# Editing a nanobody against a Listeria DUF4304 domain-containing protein

Target, DUF4304 domain-containing protein from Listeria (possibly a single domain): MIQKNGKGRIKISKKKFRKQKLKKIAKKQGFKSIASYVYKVEAGFFLSTLFFTKETKDGLSVTIWMDIKPYEYDNLFWTIFDMSDNIHSKDSIRANGAFTAPSIRIEKETFVLAKAEDTNNVSQQIVKYIVERYKEYLDSIEYSVVKFNSEILGKENYPDKELIKMLAYIQNGDISEALKLSKKEIENGHRGGYQNNDQDIYVYIKEYCERKLS

Starting nanobody, numbered sequentially along the chain: QVQLVESGGGLVQAGGSLRLSCAASGRTDSIKTMGWFRQAPGKERESVAAILLRKKITHYADSVKGRFTISRDNSKNTVYLQMNSLKPEDTAVYYCAADKGDSLRFTEDKDYWGQGTQVTVSS

A model of the two together, with the target as the first chain:
Amino acid sequence: MIQKNGKGRIKISKKKFRKQKLKKIAKKQGFKSIASYVYKVEAGFFLSTLFFTKETKDGLSVTIWMDIKPYEYDNLFWTIFDMSDNIHSKDSIRANGAFTAPSIRIEKETFVLAKAEDTNNVSQQIVKYIVERYKEYLDSIEYSVVKFNSEILGKENYPDKELIKMLAYIQNGDISEALKLSKKEIENGHRGGYQNNDQDIYVYIKEYCERKLS
Amino acid sequence: QVQLVESGGGLVQAGGSLRLSCAASGRTDSIKTMGWFRQAPGKERESVAAILLRKKITHYADSVKGRFTISRDNSKNTVYLQMNSLKPEDTAVYYCAADKGDSLRFTEDKDYWGQGTQVTVSS
């Protein structure tokens, strides 16, 4: 049953209006948008931020998840995983989606806006926060993919760690290290969370590395 | 132009299994990706699994790797989610979604959504 409630649509329209405000302000800062994401390519990195909005009794809650990865991680992932056609697709598919290389999350933050608060001013503050946080992070790695990869290889606990490390090794030219890690994960029964034609991503990576070393 | 109808939800004991189905009807030739999302009370809707229909390419969220399997029936526009080793934290409304692109996003802005089916896992 399709049910439309004009009064309920009014509340939904206010929620959609707030997202459009955020996207418009982010666009002025060089971001593009798709759905509830804003994204940008900068210095060889793909930056993407996802917005969640939730109405509460006390106002509006806006949660952001700020992600980053080297732009070339997706191209490498698609090449290894037999999805090379995606390399020529719009950049919007590189946002943290189902069939892209995983990203590092550098920030989770929630902003609470009282019902009477000026949404334009708060939206500007949220976008400013996003811009400044990415700049702060990129400064800390000297806008260098090499330094990013070095730091990621040294981290112990983060989502999709082993797959991300394999991509970092391969991008660094450390093919033997990626091969070793993929074999270890396969031996331990880990499948990596992606399959193509009934084959696990770790097997694709292992075979890619074997070809590169042969 | 596309309707998605879920079935197969229900109440199950921890450690048990359920199989969800999502039948797509209408102008389905434009659909490239189908998948499952779930939303527990008070939590954000999250991606569970996705499949690229023209190729047998799948992706799973970390929380369900090794326990859930997404598949499709080639002769029908139906996608399945086999959920094994269910845990109480898997309790949620499960939504089928479809997209014209090569990826599913974690937002309400997918091209097509089902109405959802409740899965409840008791301890």
């Amino acid at each position: 049953m399709i049910q439309k409630n004009g009064k309920g649509r009014i509340k939904i329209s206010k929620k959609k209006f707030r997202k459009q405000k955020l996207k418009k302000i982010a666009k002025k800062q060089g971001f593009k948008s798709i759905a509830s994401y804003v994204y940008k390519v900068e210095a060889g990195f793909f930056l993407s931020t996802l917005f969640f909005t939730k109405e509460t009794k006390d106002g509006l809650s806006v949660t952001i998840w700020m992600d980053i990865k080297p732009y070339e991680y997706d191209n490498l992932f698609w090449t290894i995983f037999d999805m090379s056609d995606n390399i020529h697709s719009k950049d919007s598919i590189r946002a943290n989606g189902a069939f892209t290389a995983p990203s590092i999350r550098i920030e989770k933050e929630t902003f609470v806006l009282a019902k009477a608060e000026d949404t334009n001013n708060v939206s500007q503050q949220i976008v400013k926060y996003i811009v400044e946080r990415y700049k702060e992070y990129l400064d800390s790695i000297e806008y260098s993919v090499v330094k990013f990869n070095s730091e990621i290889l040294g981290k112990e606990n983060y989502p999709d760690k082993e797959l991300i490390k394999m991509l970092a090794y391969i991008q660094n030219g450390d093919i033997s290290e990626a091969l070793k890690l993929s074999k270890k994960e396969i031996e331990n029964g880990h499948r990596g969370g992606y399959q193509n034609n009934d084959q696990d991503i770790y097997v694709y990576i292992k075979e890619y590395c074997e070809r590169k070393l042969s | 132009q596309v309707q998605l109808v879920e079935s197969g939800g229900g109440l199950v004991q921890a450690g048990g299994s359920l199989r969800l189905s999502c039948a797509a009807s209408g102008r389905t030739d434009s659909i490239k990706t189908m998948g499952w999302f779930r939303q527990a009370p008070g939590k954000e809707r999250e991606s569970v699994a996705a499949i690229l229909l023209r190729k047998k390419i799948t992706h799973y969220a970390d929380s369900v790797k090794g326990r859930f399997t997404i598949s499709r029936d080639n002769s029908k526009n139906t996608v399945y989610l086999q959920m094994n080793s269910l845990k109480p934290e898997d309790t949620a409304v499960y939504y089928c979604a479809a997209d014209k692109g090569d990826s599913l996003r974690f937002t309400e802005d997918k091209d097509y959504w089902g109405q959802g089916t409740q899965v409840t896992v008791s301890s």

All structures were model-generated, and the effects on binding were predicted from them rather than measured.

## Mutant 1: p.Ile51Leu, p.Asp102Asn, p.Phe106Met

This mutant outperformed the starting design in silico. In binder CDR3, Phe106 had only grazed target Tyr37, Leu50 and Asn96, whereas Met106 packed against Leu50, Phe52 and Trp65 on the target's strands. A flexible methionine may have fitted this hydrophobic patch better than a rigid ring. Next door, binder Thr107 exchanged packing against target Ser36 for a hydrogen bond to it.

Binder Leu51 in CDR2 and Asn102 in CDR3 made only marginal contact, like their predecessors. Met106 was thus the likeliest contributor, although it was not tested alone. All three edits were carried forward, and this design became the incumbent.

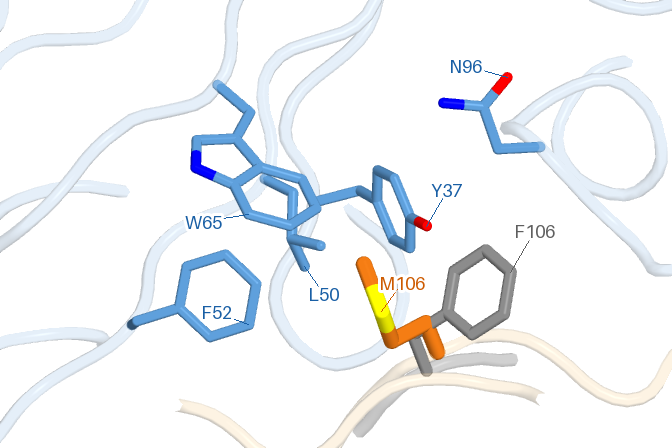
Close-up of p.Phe106Met, with the old side chain in gray, the new one in orange, and target Tyr37, Leu50, Phe52, Trp65 and Asn96 in blue. Throughout, dashed lines are the polar contacts of just the one model drawn; the text follows the consensus of the predictions, so the two can differ.

## Mutant 2: p.Asn102His, p.Ser103Glu, p.Arg105Ile

These CDR3 edits scored far below the incumbent and gave no reliable pose. Binder Arg105 had rested against target Tyr37 and Ala95 and hydrogen-bonded to the Ser92 backbone, a bond that an isoleucine side chain cannot make. Binder Asn102 and Ser103 had only skimmed the surface, so losing the arginine was a plausible cause, though the larger histidine and glutamate may also have interfered.

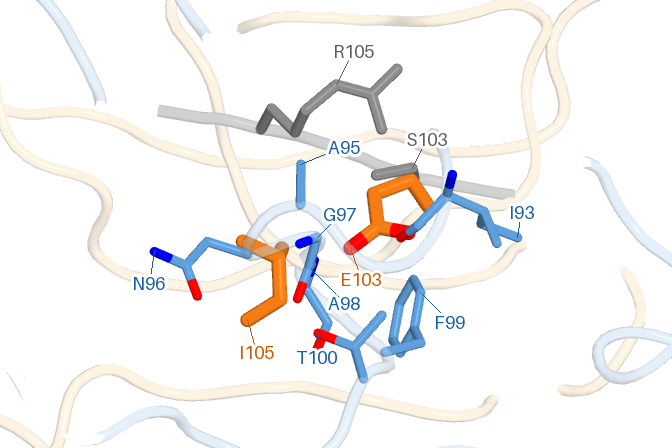
The p.Arg105Ile and p.Ser103Glu edits overlaid on the incumbent's pose, near target Ile93 and Ala95 through Thr100.

## Mutant 3: p.Leu52Ile, p.Ile57Gly, p.Thr58Pro

A large predicted loss followed these CDR2 edits, and the nanobody could not be placed with confidence. Binder Ile57 had nestled among target Phe81, Met83, Phe99 and Asn196, with binder Leu52 also against Phe99. Binder Thr58 had shared a backbone hydrogen bond with target Gln195. Glycine removes the packing side chain and proline lacks a backbone NH, so both kinds of contact may have suffered.

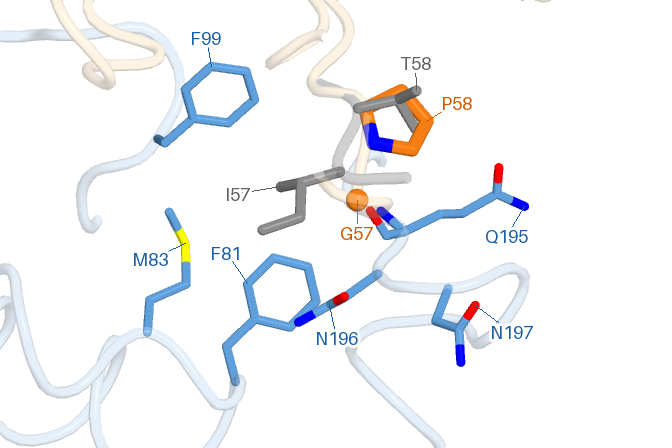
The p.Ile57Gly and p.Thr58Pro edits overlaid on the incumbent's pose, with target Phe81, Met83, Phe99 and Gln195 through Asn197.

## Mutant 4: p.Ala50Asp, p.Asp109Tyr

The pair was computed to be highly unfavorable, leaving no dependable pose. In the incumbent, CDR2 Ala50 lay against target Phe99, and CDR3 Asp109 hydrogen-bonded to target Ser36. Burying a carboxylate against an aromatic ring was probably costly, but its effect could not be separated from that of the bulky tyrosine.

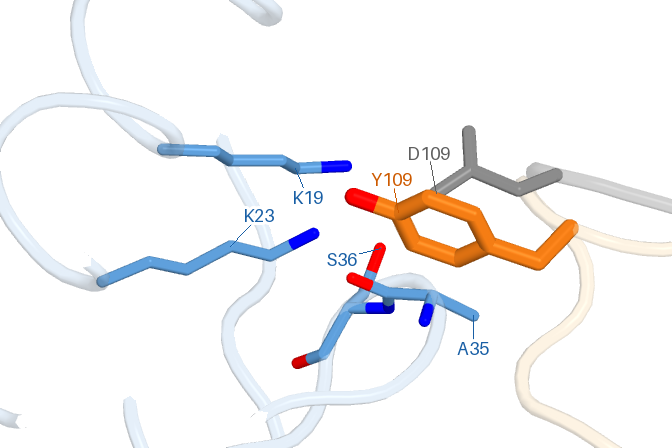
The p.Asp109Tyr edit overlaid on the incumbent's pose, with target Lys19, Lys23, Ala35 and Ser36.

## Mutant 5: p.Thr33Trp, p.Ser103Gly

The modelled interaction got much weaker, and its geometry became uncertain. Binder Thr33, in CDR1, had been another of the side chains around target Phe99, and tryptophan may have overcrowded that site. Binder Ser103 had only brushed target Ile93, Gly97 and Ala98, but glycine could have loosened CDR3.

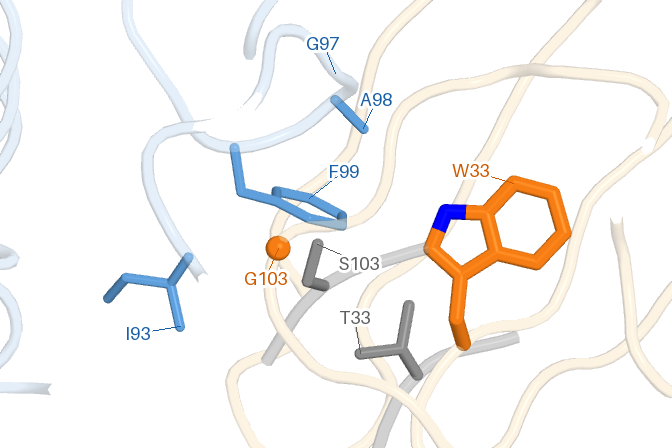
The p.Ser103Gly and p.Thr33Trp edits, with target Ile93, Gly97, Ala98 and Phe99.

## Mutant 6: p.Thr33Ser, p.Ile57Phe, p.Thr107Ser

In silico, this mutant underperformed the incumbent by a wide margin, with no trustworthy pose. Phenylalanine kept binder position 57 hydrophobic, but its ring may not have fitted the space among target Phe81, Met83 and Phe99. Each serine also removed a methyl group, one beside target Phe99 and one beside target Ser36. Preserving chemical class was not enough in this combination.

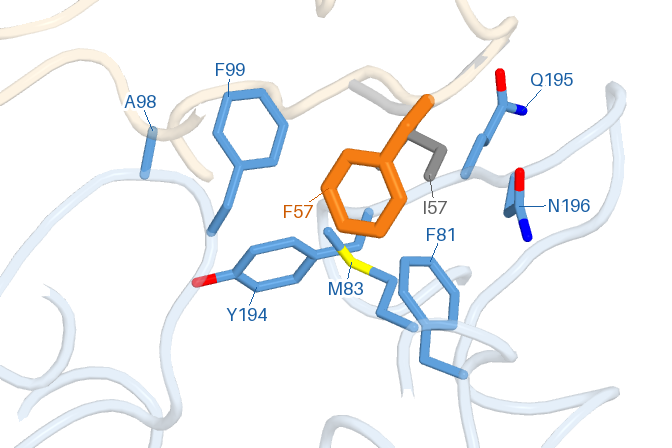
The p.Ile57Phe edit among target residues including Phe81, Met83, Phe99 and Asn196.

## Mutant 7: p.Leu52Phe, p.Arg105Lys, p.Thr107Ser

These edits produced a large predicted loss and an unresolved binding mode. A ring replacing binder Leu52 may have crowded target Phe99. Lysine kept the charge of binder Arg105 but lacked its flat guanidinium group, which may have suited the site formed by target Tyr37, Ser92 and Ala95. Binder Ser107 retained a hydroxyl for target Ser36, but could not be assumed harmless.

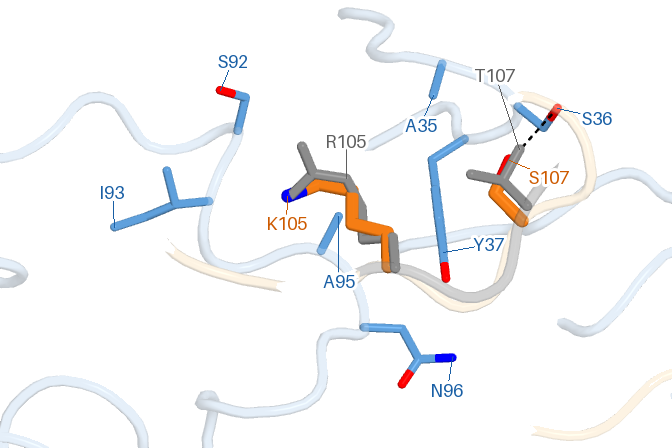
The p.Arg105Lys and p.Thr107Ser edits, with target residues including Ser36, Tyr37, Ser92 and Ala95.

## Mutant 8: p.His59Ile, p.Thr107Tyr, p.Glu108Tyr

The mutant scored far below the incumbent, and no convincing complex emerged. Binder His59, in CDR2, had packed against target Ala98, Phe99 and Tyr194 while hydrogen-bonding to Tyr194 and the Ala98 backbone. Binder Glu108 had formed salt bridges with target Lys15 and Lys19, and binder Thr107 had bonded to target Ser36. The replacements probably disrupted several polar contacts at once.

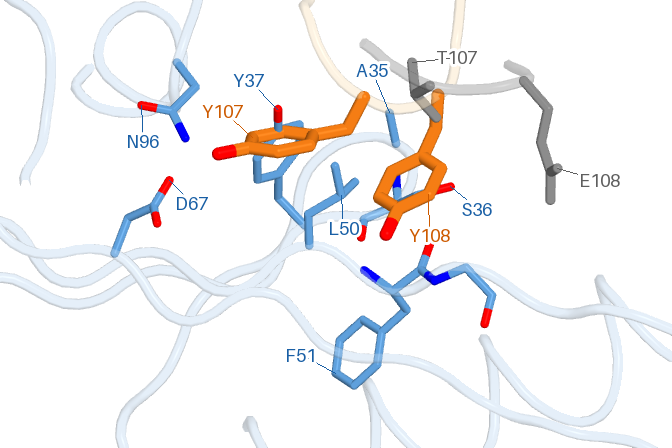
The p.Glu108Tyr and p.Thr107Tyr edits overlaid on the incumbent's pose, with target residues including Ser36, Tyr37, Leu50 and Phe52.

## Mutant 9: p.Leu52Tyr, p.Arg105Asn

Together these were computed to be strongly unfavorable, with no pose reliable enough to interpret. As in mutant 7, an aromatic ring beside target Phe99 accompanied the loss of binder Arg105. Asparagine was probably too short to span target Tyr37, Ala95 and Ser92, but either edit could have been responsible.

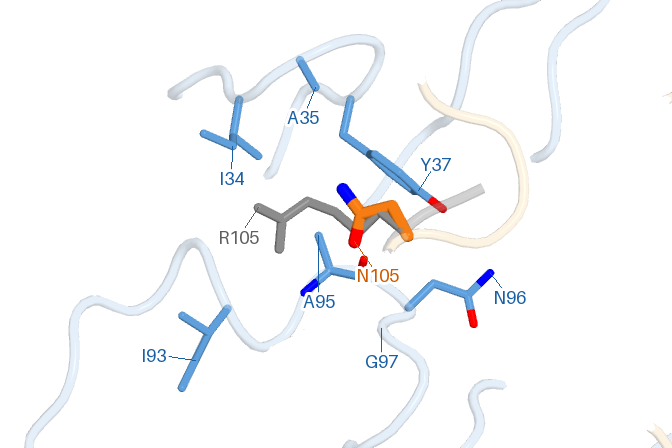
The p.Arg105Asn edit, with target residues including Ile34, Tyr37, Ile93 and Ala95.

## Mutant 10: p.Gly101Asp, p.Asn102Asp

The modelled interaction got stronger than the incumbent's. Binder Gly101 had made no consistent contact, while Asp101 lightly touched target Ile93. Binder Asp102 packed against the helical target residue Asn86, which Asn102 had only grazed. Elsewhere, binder Arg105 gained packing with target Ile34, although binder Tyr60 lost packing with target Gly193 and binder Lys65 lost its salt bridge to target Asp160.

Asp102 restored the starting residue, which had originally made little contact, so its closer fit apparently depended on context. Replacing the adjacent glycine may have steadied CDR3, though neither edit was isolated. Both were carried forward into the new incumbent.

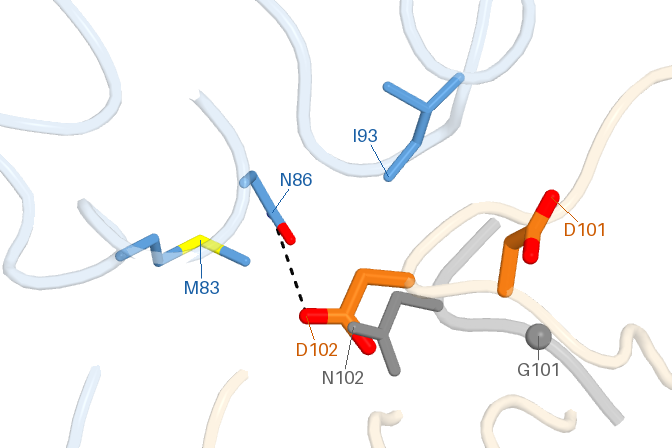
The p.Asn102Asp and p.Gly101Asp edits, with target Met83, Asn86 and Ile93.

## Mutant 11: p.His59Pro, p.Thr107Leu

Against the new incumbent, this pair gave a large predicted loss and no credible pose. Neither new side chain could reproduce the hydrogen bonds from binder His59 to the target Ala98 backbone and from binder Thr107 to target Ser36. Proline may also have distorted the binder segment paired with target Gly193 and Gln195.

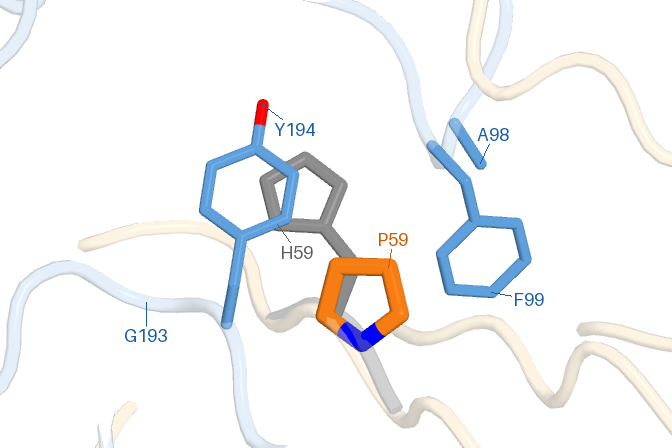
The p.His59Pro edit overlaid on the incumbent's pose, with target Ala98, Phe99, Gly193 and Tyr194.

## Mutant 12: p.Lys56His, p.Ser103Ile, p.Thr107Asp

This combination greatly underperformed in silico, and its placement was uncertain. Binder Lys56, in CDR2, had formed a backbone hydrogen bond with target Asn197 and a salt bridge with Asp198. A mostly neutral histidine would be expected to lose the salt bridge. Added bulk at binder position 103 and a new charge near target Ser36 may have contributed.

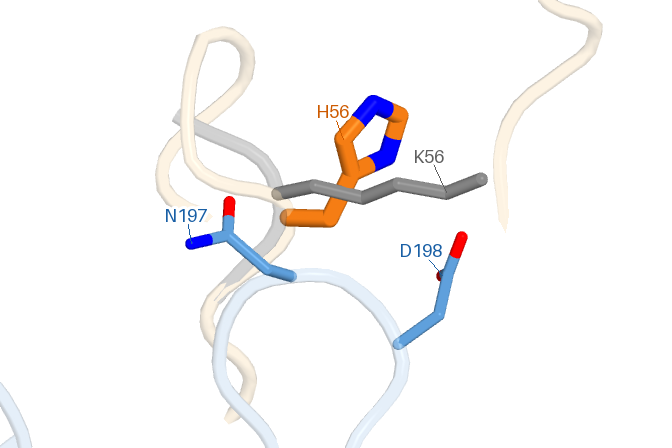
The p.Lys56His edit beside target Asn197 and Asp198.

## Mutant 13: p.Leu51Ser, p.Leu104Phe, p.Asp109His

The mutant scored below the incumbent. Binder Leu104 had scarcely reached target Ala98, whereas Phe104 packed against it and made a backbone hydrogen bond. Binder His109 bonded to target Ser36, where the incumbent's Asp109 had no stable contact. Binder Ser103 and Met106 gained backbone bonds to target Ala98 and Asn96, respectively, and binder Lys65 regained its salt bridge.

However, binder His59 lost its bond to target Ala98, and binder Glu44 and Arg105 lost packing with target Trp65 and Ala95. The contacts did not clearly explain the outcome. Binder Ser51 grazed target Phe99 as leucine had, but may have supported the nanobody's own fold less well.

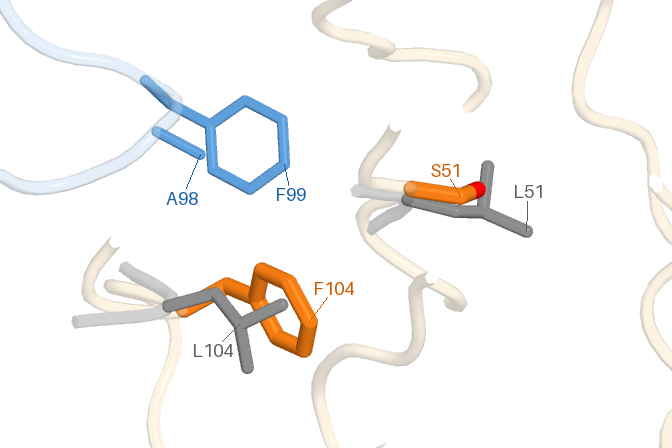
The p.Leu104Phe and p.Leu51Ser edits, with target Ala98 and Phe99.

## Mutant 14: p.Ile57Arg, p.Arg105Lys

With these edits the modelled interaction became far weaker and lacked a well-defined pose. Arginine at binder position 57 would bring a charge into the largely hydrophobic site around target Phe81, Met83 and Phe99. Lysine may again have substituted poorly for binder Arg105, whose target partners now included Ile34.

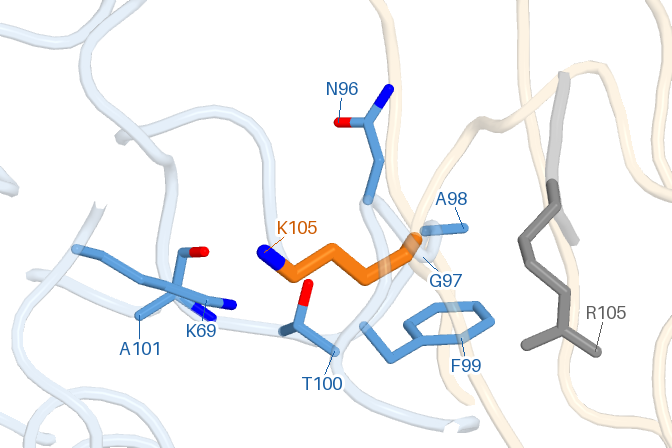
The p.Arg105Lys edit overlaid on the incumbent's pose, with target Lys69 and Asn96 through Ala101.

## Mutant 15: p.Ile57Leu, p.Asp109Tyr

The pair was computed to be very unfavorable, and no reliable complex was obtained. Leucine differs from binder Ile57 only in branching, so the site among target Phe81, Met83, Phe99 and Asn196 may have been selective for shape. Yet p.Asp109Tyr had also accompanied the large predicted loss in mutant 4, and it remained a possible cause despite the aspartate's lack of steady contact.

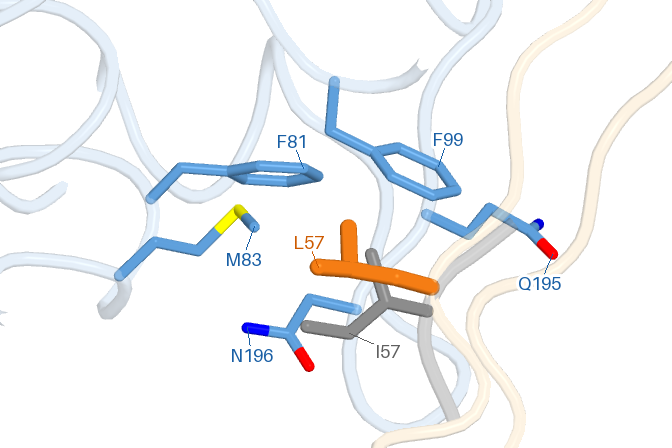
The p.Ile57Leu edit, with target Phe81, Met83, Phe99, Gln195 and Asn196.

## The final design and what the predictions favored

Mutant 10 was the best design and scored far above the start in silico, with a moderately confident predicted interface. Its net edits were p.Ile51Leu, p.Gly101Asp and p.Phe106Met.

Final nanobody: QVQLVESGGGLVQAGGSLRLSCAASGRTDSIKTMGWFRQAPGKERESVAALLLRKKITHYADSVKGRFTISRDNSKNTVYLQMNSLKPEDTAVYYCAADKDDSLRMTEDKDYWGQGTQVTVSS

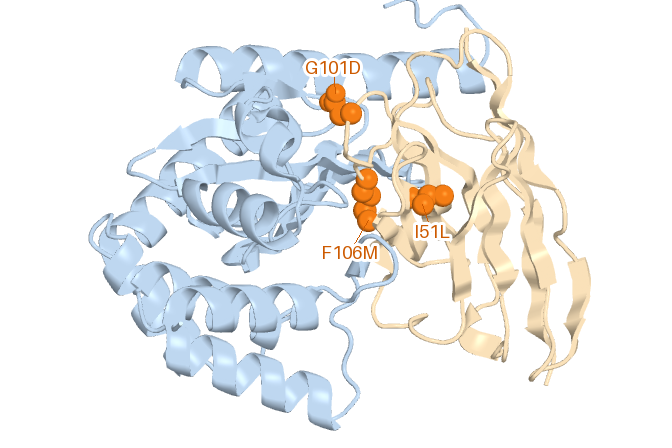
The whole final complex, with the target in pale blue, the binder in pale orange and the side chains that differ from the start as orange spheres.

In CDR2, the predictions favored compact nonpolar side chains around target Phe99: binder Ala50, Leu52 and Ile57, the last also reaching target Phe81 and Met83. Binder His59 added packing and a hydrogen bond to the target Ala98 backbone. The backbones of binder Lys56, Thr58 and framework Tyr60 paired with target Asn197, Gln195 and Gly193, while the lysine's positive charge met target Asp198.

In CDR3, they favored a flexible hydrophobic Met106 against target Leu50, Phe52 and Trp65, and a long, hydrogen-bonding Arg105 by target Tyr37 and Ser92. The binder's small, hydroxyl-bearing Thr107 suited target Ser36, its acidic Glu108 met target Lys19, and its Asp101 and Asp102 lay by target Ile93 and Asn86.

The predictions disfavored combinations that put charge or larger rings around target Phe99, introduced proline at binder position 58 or 59, or replaced binder Ile57, His59, Arg105 or Thr107. Because every mutant carried several edits, these preferences for individual positions remained inferences.